# Fitting a nanobody to a Pantoea rodasii regulator

The target was an ANR family transcriptional regulator from Pantoea rodasii, or possibly one domain of it, and the binder was a 120-residue nanobody. All structures and binding changes here were computed, and none was checked by measurement.

Target sequence: MWDPAKANHMNQFARYAIGASRLEREGLFKQAAELWEKAYASPCGADNRHWAEARYDRCAYVSGLRRTDISERKAV

Starting nanobody: EVQLAESGGGLVEPGGSLRLSCAASGRGFLLYDMGWGRQAPGKQRELVATITSDGSTKYVDSVKGRFTISRDNAKNTVYLQMNSLKPEDTAVYYCNAIRRRSGIPTINSWGQGTQVTVSS

Predicted structure:
């Protein structure tokens, strides 16, 4: 049965992941990480959960570089 | 990464109860599996209870039926309800946060600890 009432529905995981991906492309990595965390916590399959975790880690890492530049930690 | 702060320890008589709390601050709490460890004088630290991000729990045999771990993901908080306490439960109790990822070193963080003493 085709379901005309549900043609464009997105689940909670997809909504967070799409928003996070858009923010990543815009360079807003702190905000993207927040949405990836929420995607990770949403009901989803194992592959999507791993994907969201990987994207969270990347975005969180990149968001930290602007303050702490690797060269500022050269003493270590 | 998360920073962990324990509270709720104290002195209690055998058979008594205590509720420990662990406040996690920082980012990514939902990505961590959480736990409670303890270290008695002269002994190595042992993990006694764990809870995954989706709420699955595990306990060591010595505390099963007496201790209950729980988490409140909205408050970034983990609890340990300790009932029917025994003198052998005397230890410093530490909150633990773990992330395990394939091919990447495990992140394993501990708090500062809270003293629990079960004694006369």
């Amino acid at each position: 049965m085709w379901d005309p009432a549900k043609a464009n529905h997105m689940n909670q995981f997809a909504r967070y992941a799409i928003g996070a991906s858009r923010l990543e492309r815009e360079g807003l990595f702190k905000q993207a990480a927040e949405l990836w965390e929420k995607a990770y916590a949403s009901p989803c399959g194992a592959d999507n959960r791993h994907w969201a975790e990987a994207r969270y880690d990347r975005c969180a890492y990149v968001s930290g570089l602007r303050r702490t530049d690797i060269s500022e930690r050269k003493a270590v | 990464e998360v920073q962990l702060a324990e509270s709720g320890g104290g002195l209690v008589e055998p058979g008594g109860s205590l509720r420990l709390s662990c406040a996690a601050s920082g980012r990514g709490f939902l990505l961590y599996d959480m736990g409670w460890g303890r270290q008695a004088p002269g002994k190595q630290r042992e993990l006694v209870a764990t809870i995954t991000s989706d709420g699955s729990t595990k306990y060591v045999d010595s505390v099963k039926g007496r201790f209950t771990i729980s988490r409140d993901n909205a408050k970034n908080t983990v609890y340990l309800q300790m009932n029917s306490l025994k003198p052998e439960d005397t230890a410093v109790y530490y909150c633990n946060a773990i992330r395990r990822r394939s091919g990447i070193p495990t992140i394993n963080s501990w708090g500062q600890g809270t003293q629990v003493t079960v004694s006369s």

Residues are numbered sequentially along each chain, without an antibody numbering scheme. The nanobody sat against a helical surface. In its CDR1 loop, R27 hydrogen-bonded to target S63, while the backbone bonded to target Y56 at G28 and to target E37 at F29 and L30. Binder L30 and L31 supplied hydrophobic packing. From CDR3, R99 and R101 reached the target's acidic pair, E53 and D57.

Each mutant was built from, and compared with, the best design so far, called the incumbent.

## 1. R27F, L30F and S53W

Three aromatics replaced binder R27, which bonded to target S63; L30, which lay against target E37 and A41; and S53, which grazed target Y40. The mutant came out far behind in the prediction, with no reliable pose. The added bulk may have crowded the interface, but no single mutation could be blamed.

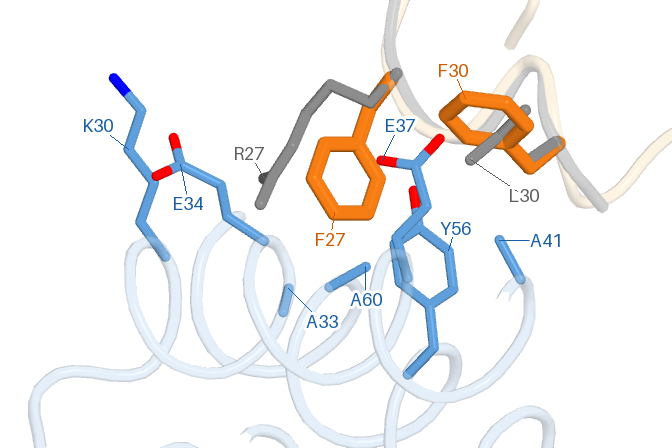
R27F and L30F are overlaid on the incumbent's pose near target E37, A41 and Y56, with old side chains gray, new ones orange and target residues blue. These views use one predicted model apiece and draw its polar contacts as dashes; the text goes by what most predictions agree on, which may be fewer bonds.

## 2. G28E, L30I and L31V

Binder G28, backbone-bonded to target Y56, became glutamate. L30, against target E37 and A41, and L31, against target Y40, E53 and Y56, became beta-branched residues. The predicted loss was large, and the binder could not be placed with confidence. Both losing glycine's flexibility and branching close to the backbone could have distorted CDR1.

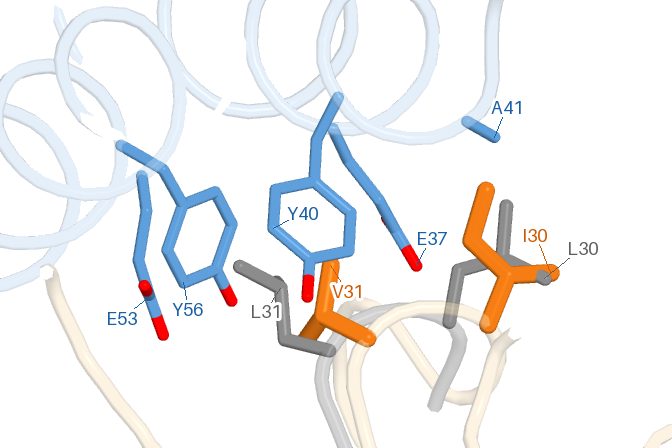
L31V and L30I are overlaid on the incumbent's pose beside target E37, Y40 and Y56.

## 3. L30F

Phenylalanine alone replaced the binder leucine resting on target E37 and A41. It was predicted to bind much worse and gave no dependable pose. A rigid ring may fit poorly where leucine sat, close to the backbone bonds with target E37.

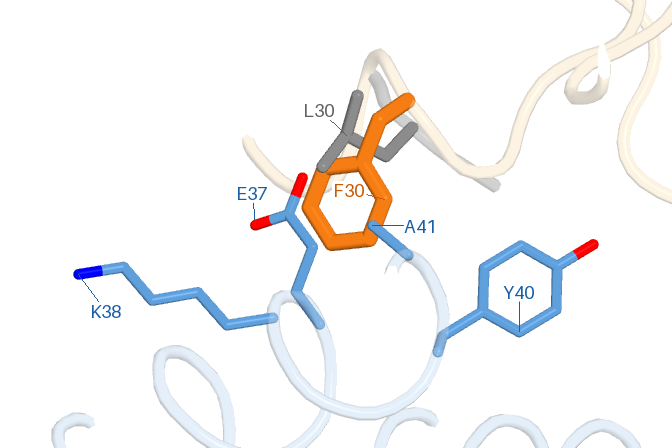
L30F is overlaid on the incumbent's pose near target E37 and A41.

## 4. L30I, L31V and S53Y

The two CDR1 leucines, spanning target E37, Y40, A41, E53 and Y56, changed together with binder S53 at the edge of target Y40. This mutant fell far behind in the prediction, without a convincing placement. It shared L30I and L31V with mutant 2, casting suspicion on that pair without isolating it.

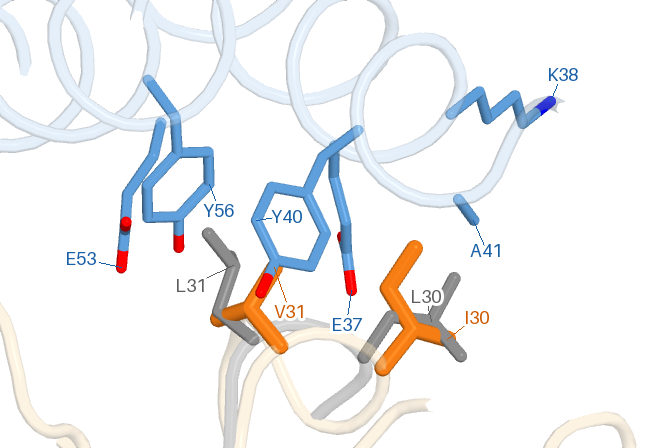
L31V and L30I are overlaid on the incumbent's pose among target E37, Y40, A41 and E53.

## 5. R99K

Binder R99 formed salt bridges with target E53 and D57, and lysine preserved its charge. The result was a large predicted loss, with no trustworthy pose. Charge alone seemed insufficient: arginine's broad guanidinium group can span two carboxylates more readily than lysine's single amine.

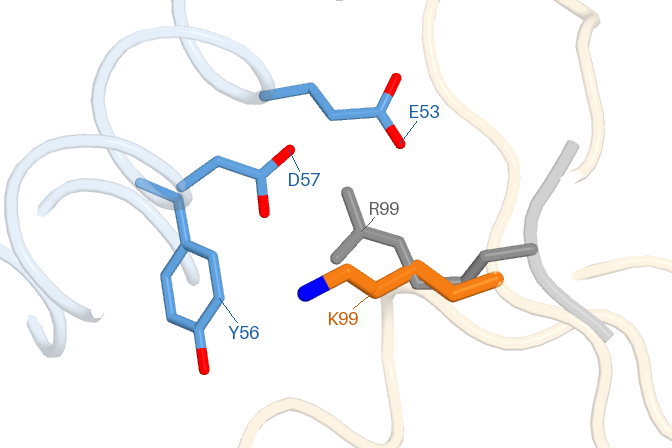
R99K is overlaid on the incumbent's pose facing target E53 and D57.

## 6. L31F

Binder L31, nestled among target Y40, E53 and Y56, became phenylalanine. Predicted binding was far worse, and no pose was well supported. Two nearby tyrosines might seem to invite another ring, but the space probably suited leucine's shape.

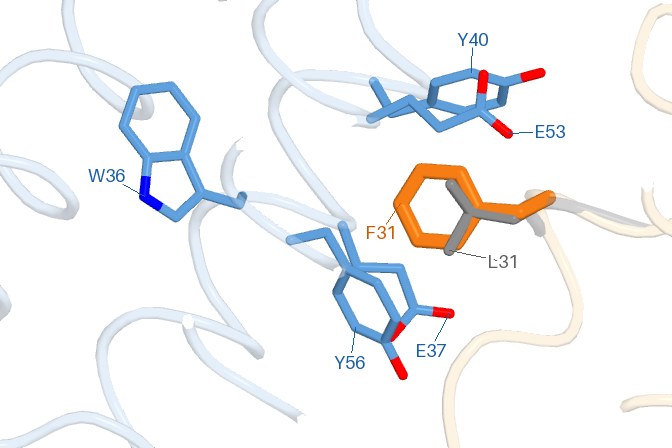
L31F is overlaid on the incumbent's pose beside target Y40, E53 and Y56.

## 7. R27M

Methionine replaced binder R27, the hydrogen-bond partner of target S63. The mutant came out ahead in the prediction and became the incumbent. The pose shifted, and M27 lay against target Y56. A flexible, nonpolar chain plausibly suited that aromatic surface, though the shift itself may have contributed.

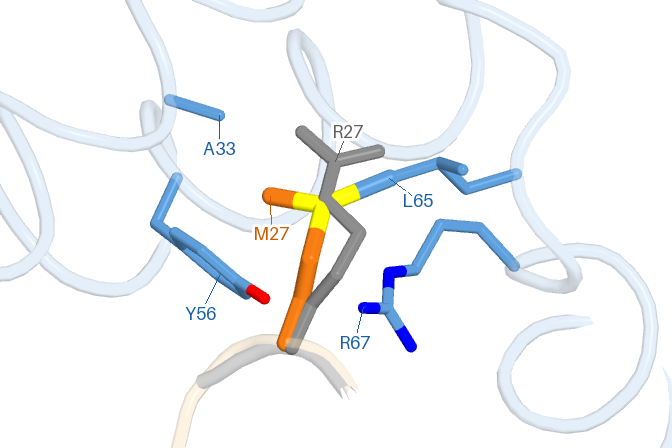
R27M is shown with the old binder laid onto the new pose, near target A33, Y56, L65 and R67.

## 8. D33T, S53Y and S102R

Binder D33 and S102 had no lasting target contacts, and CDR2's S53 only brushed target Y40. Changing all three gave a predicted gain, and they joined M27 in the new incumbent.

Binder Y53 packed against target Y40, A41 and R49 and hydrogen-bonded to R49, while T33 and R102 made no persistent contacts. Tyrosine's ring and hydroxyl offer the most visible explanation, but it was never tested alone. The other two mutations also made the binder more positive, which might help near an acidic patch. S53Y had also appeared in mutant 4, so any benefit depended on its company.

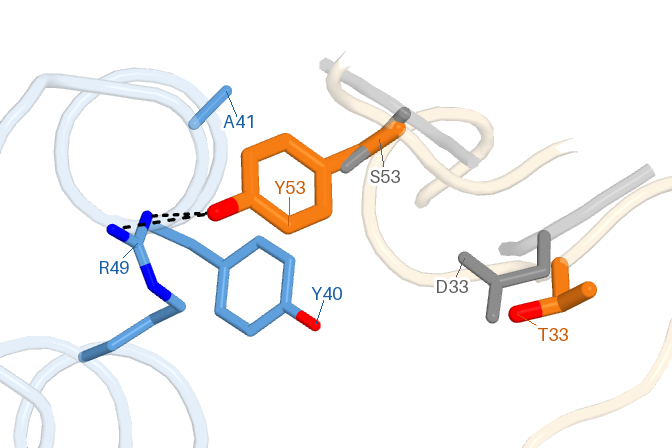
S53Y and D33T are shown with target Y40, A41 and R49.

## 9. M27W

Tryptophan replaced the binder methionine lying on target Y56. The prediction put this mutant far behind. Yet W27 touched target K30, A33, Y56, A60 and S63, and binder R102 picked up target H50. The contacts did not explain the loss, a reminder that touching more need not mean fitting better.

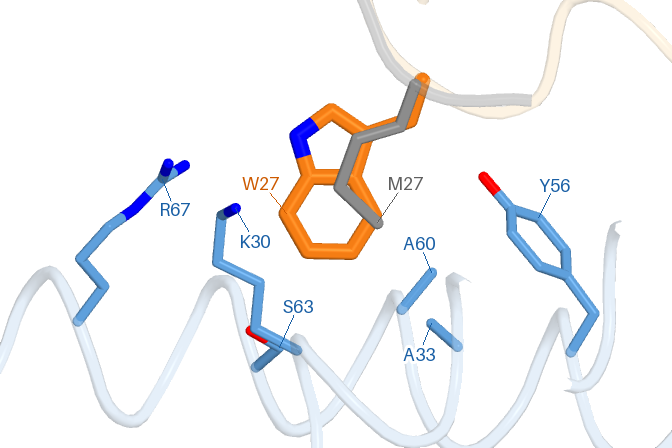
M27W is shown among target K30, A33, Y56, A60 and S63.

## 10. L30F

Binder L30 still rested on target E37 and A41 when phenylalanine was tried in the updated incumbent. Again the predicted loss was large and the placement unreliable. The same result in two backgrounds suggested a local problem with the ring.

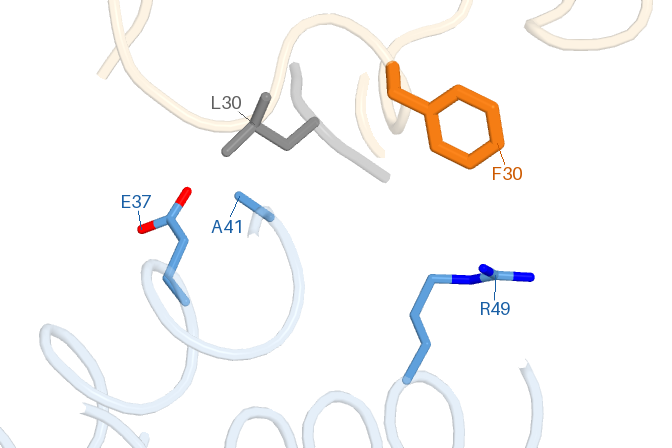
L30F is shown near target E37, A41 and R49.

## 11. F29Y, L30V and Y53S

Binder F29 and L30 both bonded to target E37 through the backbone, L30 also packed on E37 and A41, and Y53 covered target Y40, A41 and R49. Mutating all three was predicted to make binding much worse.

Binder Y29 only skimmed target E37, V30 packed on E37 and Y40, and S53 hydrogen-bonded to Y40. Binder G28 gained a backbone bond to target E37, M27 reached target A33 and E34, and R101 stopped packing on target E53. CDR1 seemed to have slipped along the helix, and its new contacts probably could not repay those surrendered.

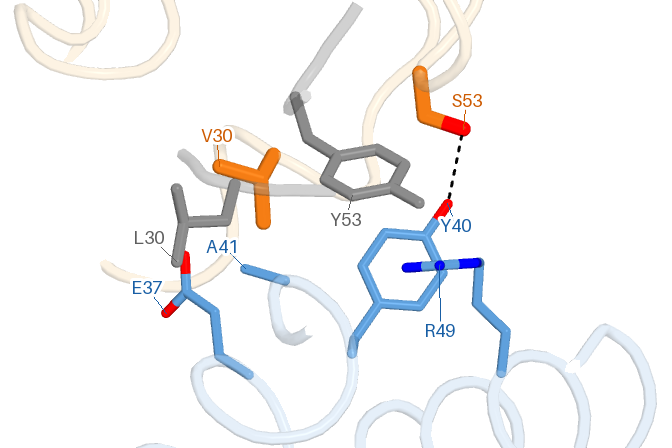
L30V and Y53S are shown with target E37, Y40, A41 and R49.

## 12. R101E

Binder R101 packed on target E53 and formed a salt bridge with D57. Reversing its charge brought a large predicted loss and left no credible pose. The likely cause was a carboxylate repelled by two others where an attraction had been.

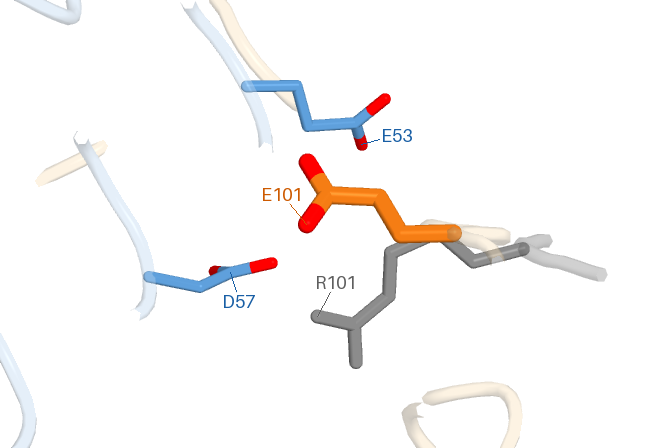
R101E is overlaid on the incumbent's pose facing target E53 and D57.

## 13. L30V, L31N and R99S

Smaller residues replaced binder L30 on target E37 and A41, L31 on target E37, Y40, E53 and Y56, and R99 on target E53 and D57. The mutant came out far behind in the prediction, with its position unresolved. It probably sacrificed both packing and salt bridges, in unknown proportions.

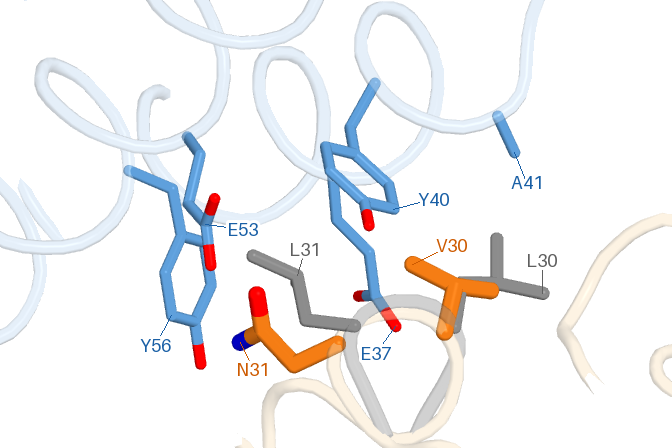
L31N and L30V are overlaid on the incumbent's pose near target E37, Y40 and Y56.

## 14. L31I

Binder L31, in contact with target E37, Y40, E53 and Y56, became its isomer isoleucine. It was predicted to bind far worse. I31 kept the last three contacts but lost target E37, and binder R101 no longer packed on target E53. Since size and hydrophobicity hardly changed, the site apparently read shape, consistent with the phenylalanine result.

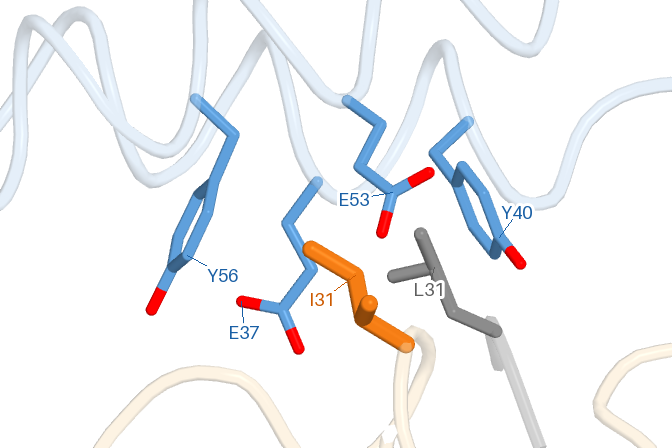
L31I is shown among target E37, Y40, E53 and Y56.

## 15. G28E, F29L and R101E

These mutations altered binder G28 and F29, backbone-bonded to target Y56 and E37 respectively, and R101, paired with target D57. A large predicted loss followed, with no well-defined pose. R101E had been enough for that by itself, so little could be learned about the other two.

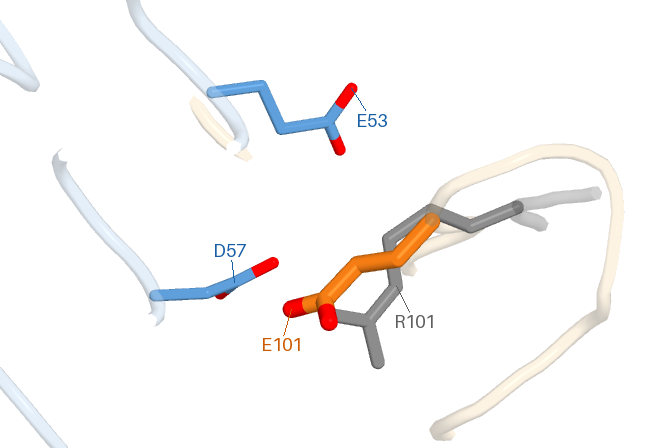
R101E is overlaid on the incumbent's pose beside target E53 and D57.

## 16. F29P

Proline replaced binder F29, whose backbone bonded to target E37. The mutant trailed badly in the prediction and lacked a reliable placement. Proline has no amide hydrogen to donate and restricts the backbone, so it may have broken that bond or reshaped the loop.

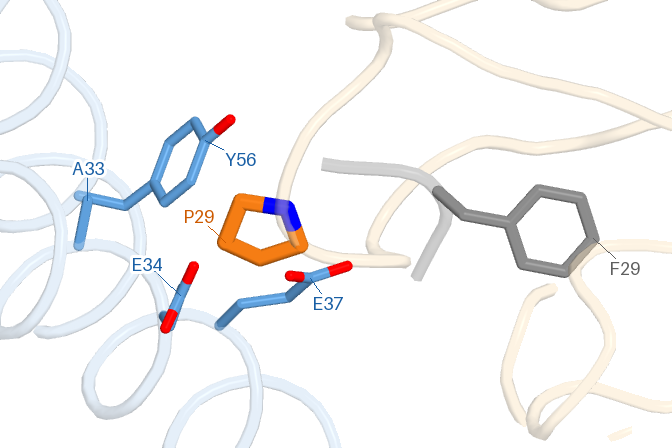
F29P is overlaid on the incumbent's pose near target A33, E34, E37 and Y56.

## 17. R99V

Valine replaced binder R99, which packed on target E53 and bridged E53 and D57. Binding was predicted to be much worse, with no convincing pose. Valine has neither reach nor charge, and together with the lysine result this pointed to a specific need for arginine.

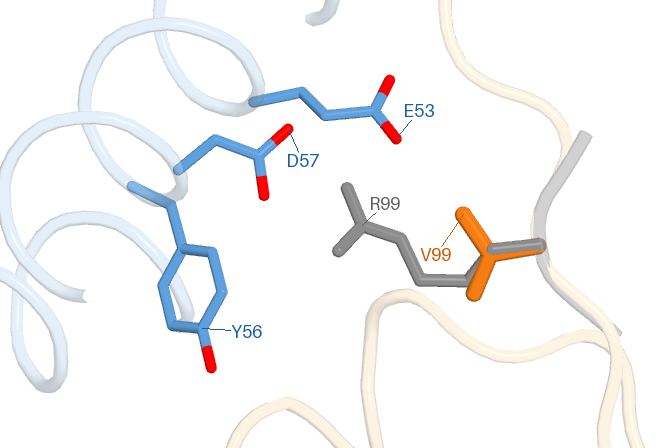
R99V is overlaid on the incumbent's pose near target E53, Y56 and D57.

## What this target wants

The best design was mutant 8, carrying R27M, D33T, S53Y and S102R. It came out far ahead of the start in the prediction, though its modelled interface was only moderately confident.

Final nanobody: EVQLAESGGGLVEPGGSLRLSCAASGMGFLLYTMGWGRQAPGKQRELVATITYDGSTKYVDSVKGRFTISRDNAKNTVYLQMNSLKPEDTAVYYCNAIRRRRGIPTINSWGQGTQVTVSS

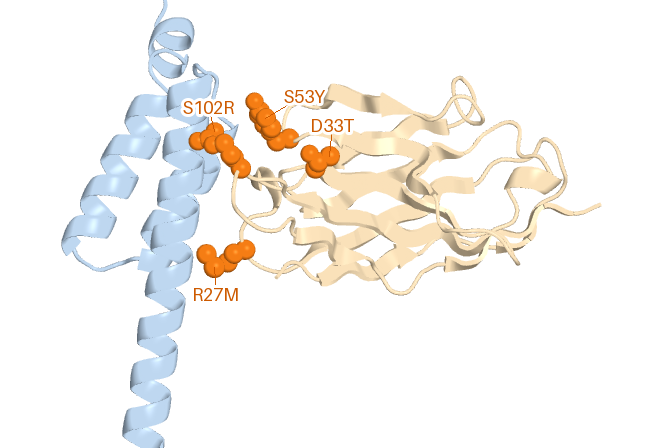
The final complex shows the target in pale blue, the binder in pale orange and side chains that differ from the start as orange spheres.

The predictions favor a CDR1 whose backbone at positions 28 to 30 bonds to target Y56 and E37, with leucine at binder 30 against target E37 and A41 and at binder 31 between target Y40 and Y56. They favor arginines at binder 99 and 101 for target E53 and D57. The gains came around this core: methionine at binder 27 on target Y56, and tyrosine at binder 53 on target Y40, A41 and R49, the latter supported only together with T33 and R102.

In the binder, the predictions argue against tryptophan at 27, proline at 29, phenylalanine at 30 or 31, lysine or valine at 99 and glutamate at 101. Even isoleucine at 31 was costly, so keeping a side chain's general character appears insufficient where this target reads its shape.